User: The target is the NERD domain-containing protein from Methanobacteriales.

Target sequence: MLRGYVIFNDVKLPTCRGNISHIVIGEDKIVIETKNYSGHYIIDGGTWYKVKGDEEIELYKDPGRQVKYNILRLKEFLRENGIRKRIWMEAIIVMINNNATIHKQPPDYTVLGAS

Starting minibinder: NALKELTKLRKEARKEVKKSKKLSKKQKSQIMSLFILLFTILRIAAKLTPKVIKLAKKLVKDIKKGKMNSKKIEKYRKKIKKLAEEMNQ

Predicted starting complex, target first:
Amino acid sequence: MLRGYVIFNDVKLPTCRGNISHIVIGEDKIVIETKNYSGHYIIDGGTWYKVKGDEEIELYKDPGRQVKYNILRLKEFLRENGIRKRIWMEAIIVMINNNATIHKQPPDYTVLGAS
Amino acid sequence: NALKELTKLRKEARKEVKKSKKLSKKQKSQIMSLFILLFTILRIAAKLTPKVIKLAKKLVKDIKKGKMNSKKIEKYRKKIKKLAEEMNQ
């Protein structure tokens, strides 16, 4: 259990299409977390591939782009409502099914597997 | 402490919002997003804690009484924005 953290689940911001799976508000940062991706993936830095049979197909709409979009929307929501102090935000993607091979971590967010 | 109090108020609000037949899906989302603002202010501006709790209590009271509509949601959003702007002074 995270001490002093507040967790929001399945968040829909007024100005945003789609949901943010989890927002965790801590003392000095906000963490955006997403999970439940099925299939098999290869992550090589900022590039995601989905494994289909013998092929590795590069994804144009991937979880990484979605979580970065969610960070931008959350920052905008806070700023529009008077919270202009810089707040450190981190994004984490959790691959619950151990279904990702990580060759290189993305530069702007973290991908974790369930072990 | 104040974090536990605000968490309790949010749970009460979520329960009432979820069972409401009058609020649209958009309005429910708008109401719950107000708590993101309240928690953020609480976490980064401890001096505003009494005002955050007071405003959250008023919001939950109006939710329980069935008084929430688009006009009231906007009124609370503006009050929270004004409170957030006090952080910059």

All structures here are computer models, and effects on binding are predicted by scoring them, not measured.

What happens when binder leucine 37 is swapped to phenylalanine?

Advisor: The design scores far below the starting one, which remains our reference. Leu37, on the binder's second helix, rests against Phe77, Leu78 and Asn81 of a target helix. With phenylalanine, the binder cannot be placed reliably, so there are no new contacts to inspect. The rigid ring may be too bulky for this spot.

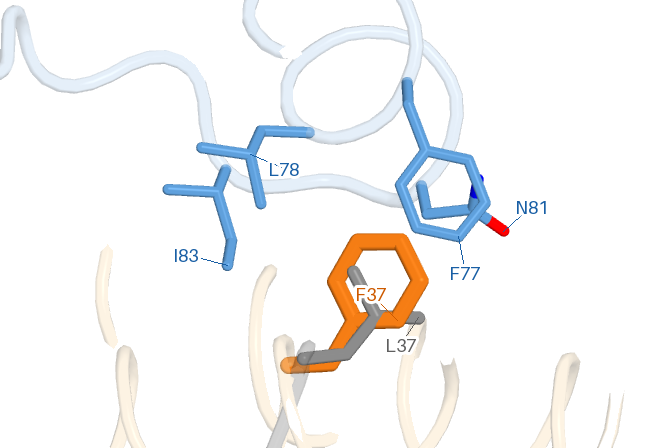
Binder leucine 37 (gray) to phenylalanine (orange), with target Phe77, Leu78, Asn81 and Ile83 in blue. Dashes in these pictures mark polar contacts in a single prediction; the text goes by what most predictions agree on, which may be fewer bonds.

User: What about phenylalanine 39 to glutamine, on the same binder helix?

Advisor: That swap is predicted to be harmless, but brings no gain and is not kept. Glutamine lies against Val6 and Phe8 of a target strand, just as phenylalanine does, which suggests that this contact does not need an aromatic ring.

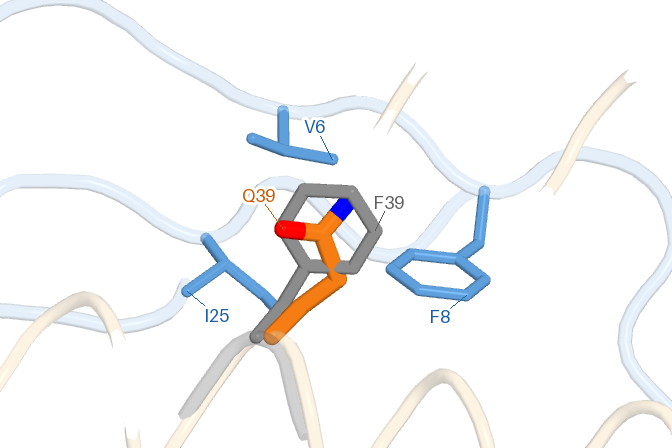
Phenylalanine 39 to glutamine, beside target Val6, Phe8 and Ile25.

User: And binder isoleucine 44 to leucine?

Advisor: It ranks level with the reference, which stays. This second-helix side chain shifts its contact from target Lys85 to Ile87, both loop residues. The two isomers are equally large and similarly hydrophobic, and seem simply to trade partners.

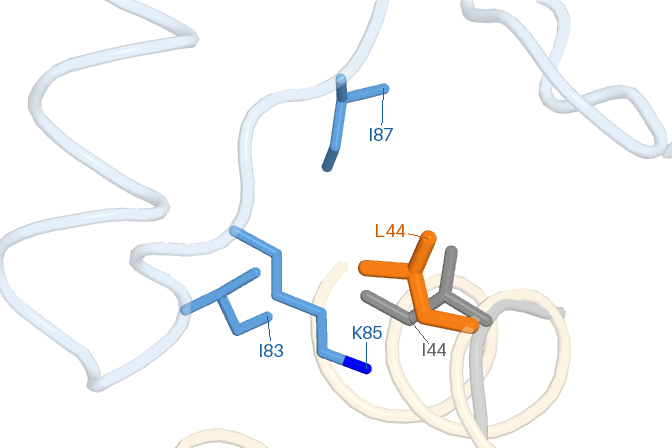
Isoleucine 44 to leucine, with target Ile83, Lys85 and Ile87.

User: How does binder leucine 37 to isoleucine fare?

Advisor: Computed binding hardly moves, so leucine stays. Isoleucine still meets target Phe77 and Asn81, and touches Ile83 in place of Leu78. Nearby, binder Ile41 and Arg77 lose their packing against target Ile83 and Asn81, respectively. The site appears to accept different branching more readily than a large ring.

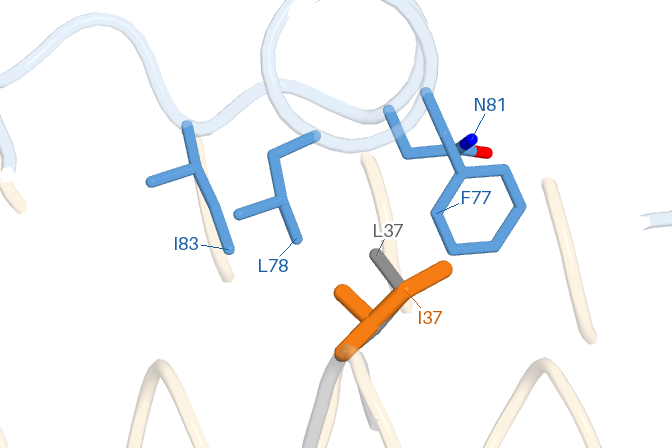
Leucine 37 to isoleucine, near target Phe77, Leu78, Asn81 and Ile83.

User: What does alanine 84 to glycine do, on the binder's fourth helix?

Advisor: The design scores about the same, leaving the reference unchanged. Alanine sits against target Gly82, whereas glycine only grazes Gly82 and Ile83. A new backbone hydrogen bond between binder Glu85 and target Gly82 may make up for the missing methyl group.

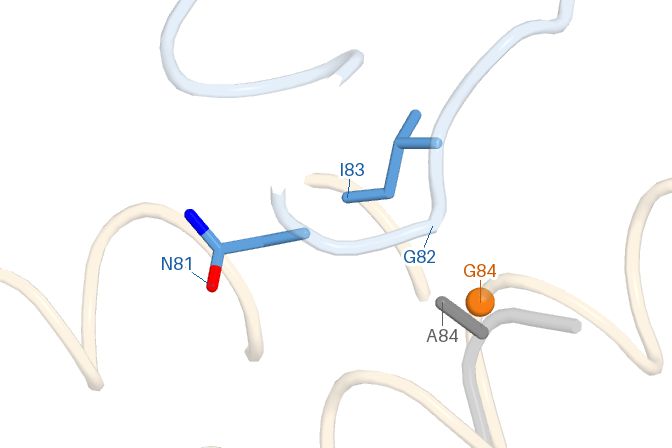
Alanine 84 to glycine, with target Asn81, Gly82 and Ile83.

User: And binder arginine 77 to isoleucine?

Advisor: This is predicted to be harmful, so arginine stays. From the fourth helix, Arg77 both lies against target Asn81 and hydrogen-bonds to it. Isoleucine is shorter, has no side-chain donor and scarcely reaches that residue. Losing the polar contact is a plausible cause of the drop.

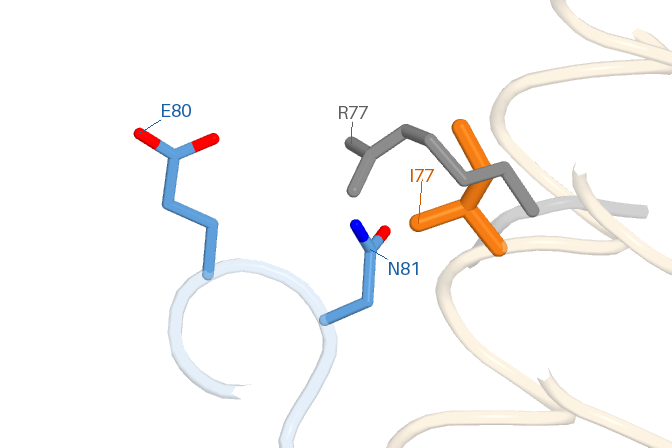
Arginine 77 to isoleucine, beside target Glu80 and Asn81.

User: What comes of binder isoleucine 44 to phenylalanine?

Advisor: Computed binding goes up, and this design becomes the reference. Where isoleucine leans on target Lys85, phenylalanine reaches Asp28, Lys29, Ile30 and Ile87, and its backbone hydrogen-bonds to Lys85. Binder Met87 also picks up contact with that lysine. The ring probably fills space between the target loops that neither isoleucine nor leucine spans.

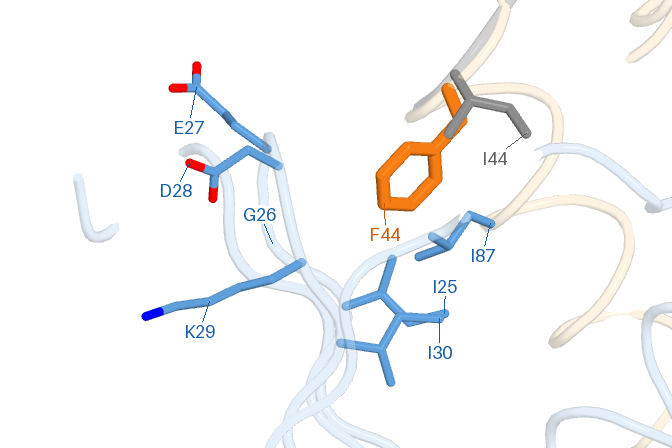
Isoleucine 44 to phenylalanine, among target Asp28, Lys29, Ile30 and Ile87.

User: With Phe44 in place, what about binder threonine 40 to isoleucine?

Advisor: It ranks alongside the reference and is not adopted. Thr40, on the second helix, already touches target Leu78 and Ile83. Isoleucine adds the hydrophobic Ile25 and Ile30, but binder Ile41 loses touch with target Ile83, so the changes may cancel.

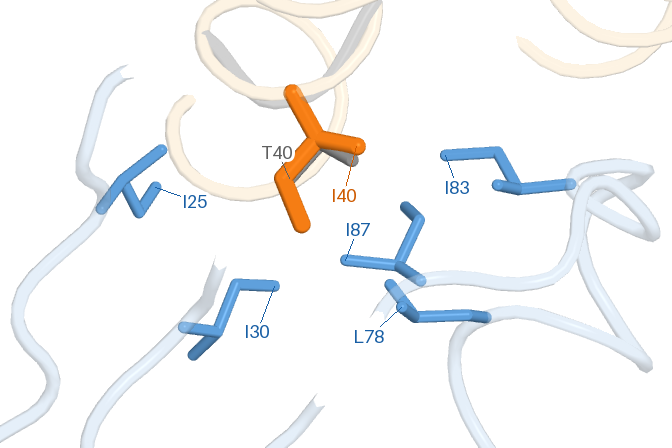
Threonine 40 to isoleucine, with target Ile25, Ile30, Leu78 and Ile83.

User: How about binder asparagine 88 to glutamine?

Advisor: The swap is predicted to be neutral, so the reference stands. Near the end of the fourth helix, asparagine just brushes target Gly82, Arg84 and Lys85. The longer glutamine settles against Arg84, a contact that apparently adds little.

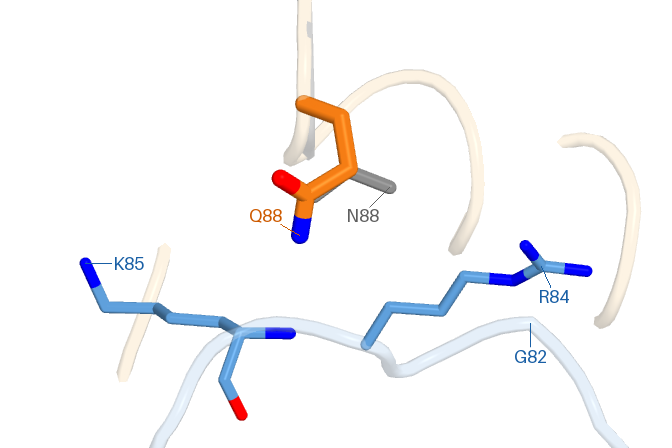
Asparagine 88 to glutamine, near target Gly82, Arg84 and Lys85.

User: What happens with binder serine 29 to tyrosine?

Advisor: The design scores level with the reference, and serine stays. Ser29, on the second helix, hydrogen-bonds to the backbone of target Lys12 in a loop. Tyrosine lies against that lysine instead, seemingly exchanging a polar bond for packing of similar worth.

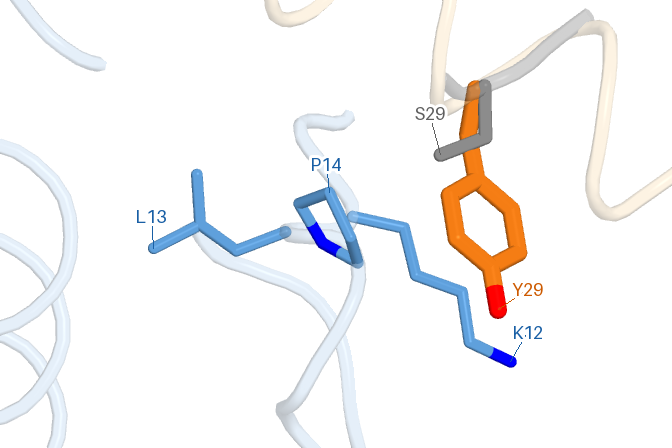
Serine 29 to tyrosine, beside target Lys12, Leu13 and Pro14.

User: And binder alanine 84 to tyrosine?

Advisor: That design is far inferior by the score and is dropped. Tyrosine keeps alanine's contacts with target Gly82 and Ile83, and adds packing and a hydrogen bond at Lys85, the latter to its backbone. However, binder Met87 loses both Ile83 and Lys85. Since glycine is tolerated here, the likely trouble is a large ring crowding its neighbor off the target loop.

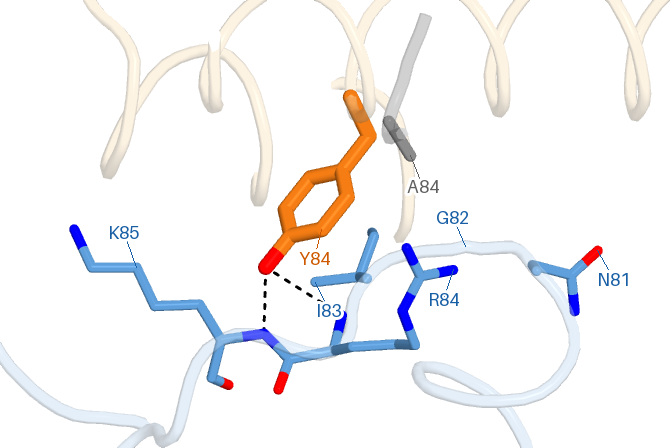
Alanine 84 to tyrosine, with the target stretch from Asn81 to Lys85.

User: What does arginine 43 to tryptophan do, on the binder's second helix?

Advisor: Computed binding goes down, so the reference holds. Arginine hydrogen-bonds to the backbone of target Gly4, touches Ile25 and forms a salt bridge with Glu27. Tryptophan covers Gly4, Tyr5 and Ile25 through Glu27, and bonds to the Gly26 backbone. It gives up the Gly4 bond and the salt bridge, while binder Phe44 loses target Ile30. The broader coverage apparently cannot repay those losses.

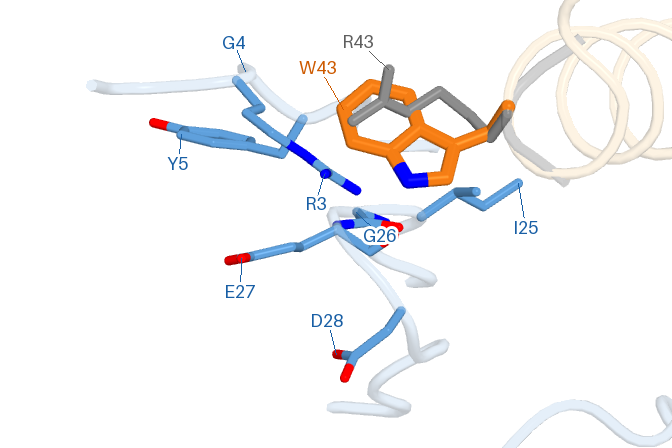
Arginine 43 to tryptophan, among target Gly4, Tyr5, Ile25, Gly26 and Glu27.

User: What about binder arginine 43 to aspartate?

Advisor: It ranks about the same and is not carried forward. Aspartate trades arginine's polar contacts for hydrogen bonds to the backbone of target Glu27 and Asp28, though it sits near Asp28's like charge. Binder Phe44 loses its Ile30 contact and Lys85 bond, while binder Glu85 gains a salt bridge with target Arg84. These shifts may balance, and a positive charge at position 43 seems dispensable.

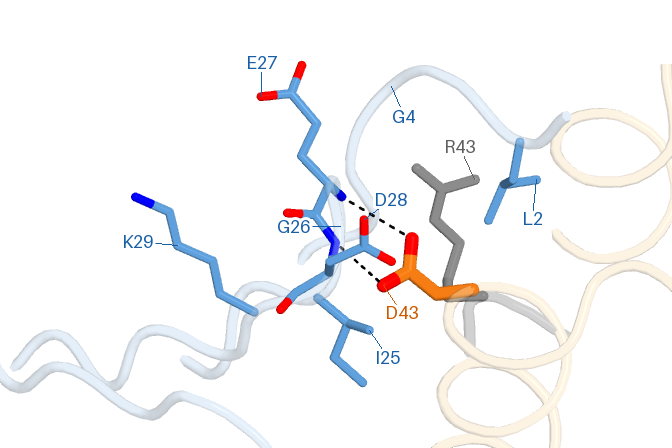
Arginine 43 to aspartate, with target Leu2, Ile25, Gly26, Glu27 and Asp28.

User: And binder arginine 43 to glutamine?

Advisor: This swap is predicted to be helpful, and joins Phe44 in the reference. Glutamine forgoes the salt bridge but keeps the bond to target Gly4's backbone, adds one to Gly26's, and nestles against Ile25 and Gly26. Binder Phe44 retains its contacts and gains target Glu27, while binder Leu3 gains Tyr5. A slim, neutral amide probably satisfies the target backbone without disturbing Phe44 as tryptophan and aspartate do.

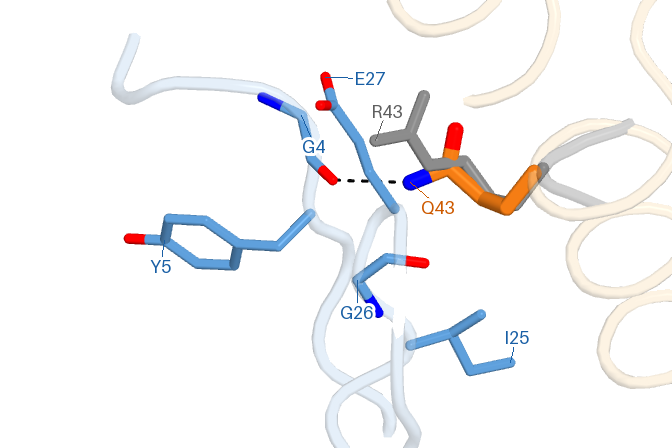
Arginine 43 to glutamine, near target Gly4, Tyr5, Ile25, Gly26 and Glu27.

User: How does binder phenylalanine 39 to valine compare with that?

Advisor: Computed binding is essentially unchanged, so phenylalanine stays. Although smaller, valine still meets target Val6 and Phe8, and also touches Ile25. Together with the glutamine swap here, this points to a permissive position.

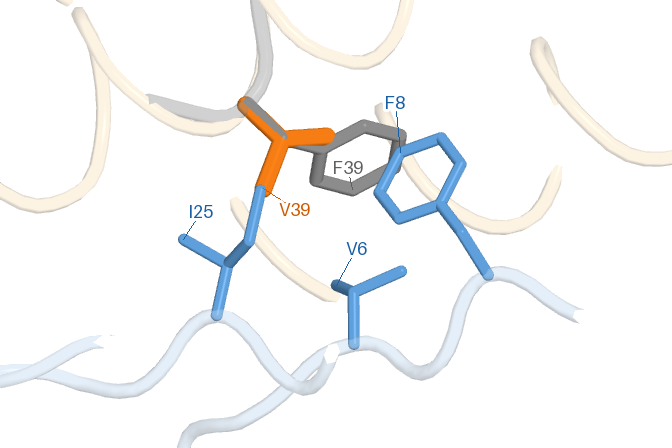
Phenylalanine 39 to valine, beside target Val6, Phe8 and Ile25.

User: What about binder serine 29 to aspartate?

Advisor: The design scores on a par with the reference and is not kept. Aspartate rests against target Lys12 but loses serine's bond to its backbone. Despite the opposite charges, no salt bridge appears in the model.

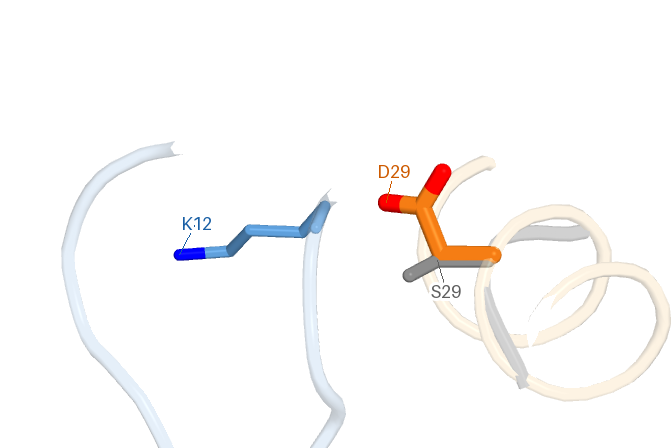
Serine 29 to aspartate, with target Lys12.

User: Which design is best overall?

Advisor: The one combining isoleucine 44 to phenylalanine with arginine 43 to glutamine. It ranks far better than the start, and its interface is predicted with confidence.

Final sequence: NALKELTKLRKEARKEVKKSKKLSKKQKSQIMSLFILLFTILQFAAKLTPKVIKLAKKLVKDIKKGKMNSKKIEKYRKKIKKLAEEMNQ

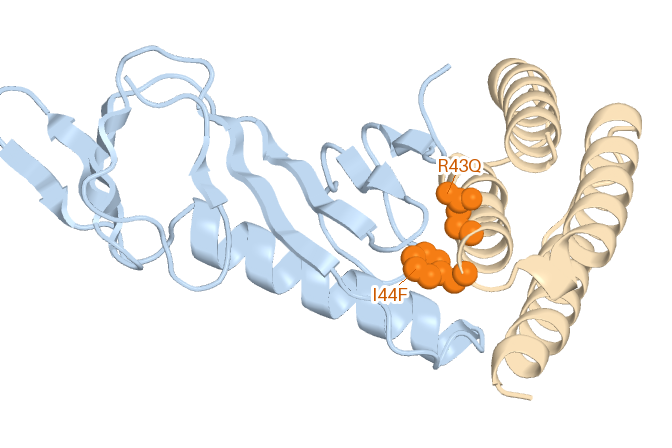
The final complex, with the target pale blue, the binder pale orange, and binder Gln43 and Phe44 as orange spheres.

User: What does this target want from a binder?

Advisor: The predictions favor an interface carried mainly by the binder's second helix. There they prefer an aromatic ring at 44, reaching target Ile30 and Ile87, and a neutral amide at 43, bonding to the backbone of target Gly4 and Gly26. Position 37 suits a medium aliphatic side chain against target Phe77. On the fourth helix, they favor a hydrogen-bonding arginine at 77 for target Asn81, and a small residue at 84 that leaves room for binder Met87.

Binder Arg10, Phe35 and Ile36 gather around target Phe8, though no swap tests them. Positions 29, 39, 40 and 88 accept the alternatives tried without gain. The predictions argue against bulky rings at 37, 43 and 84, and against isoleucine at 77. They also caution against adding contacts at one position at the expense of a neighbor's fit.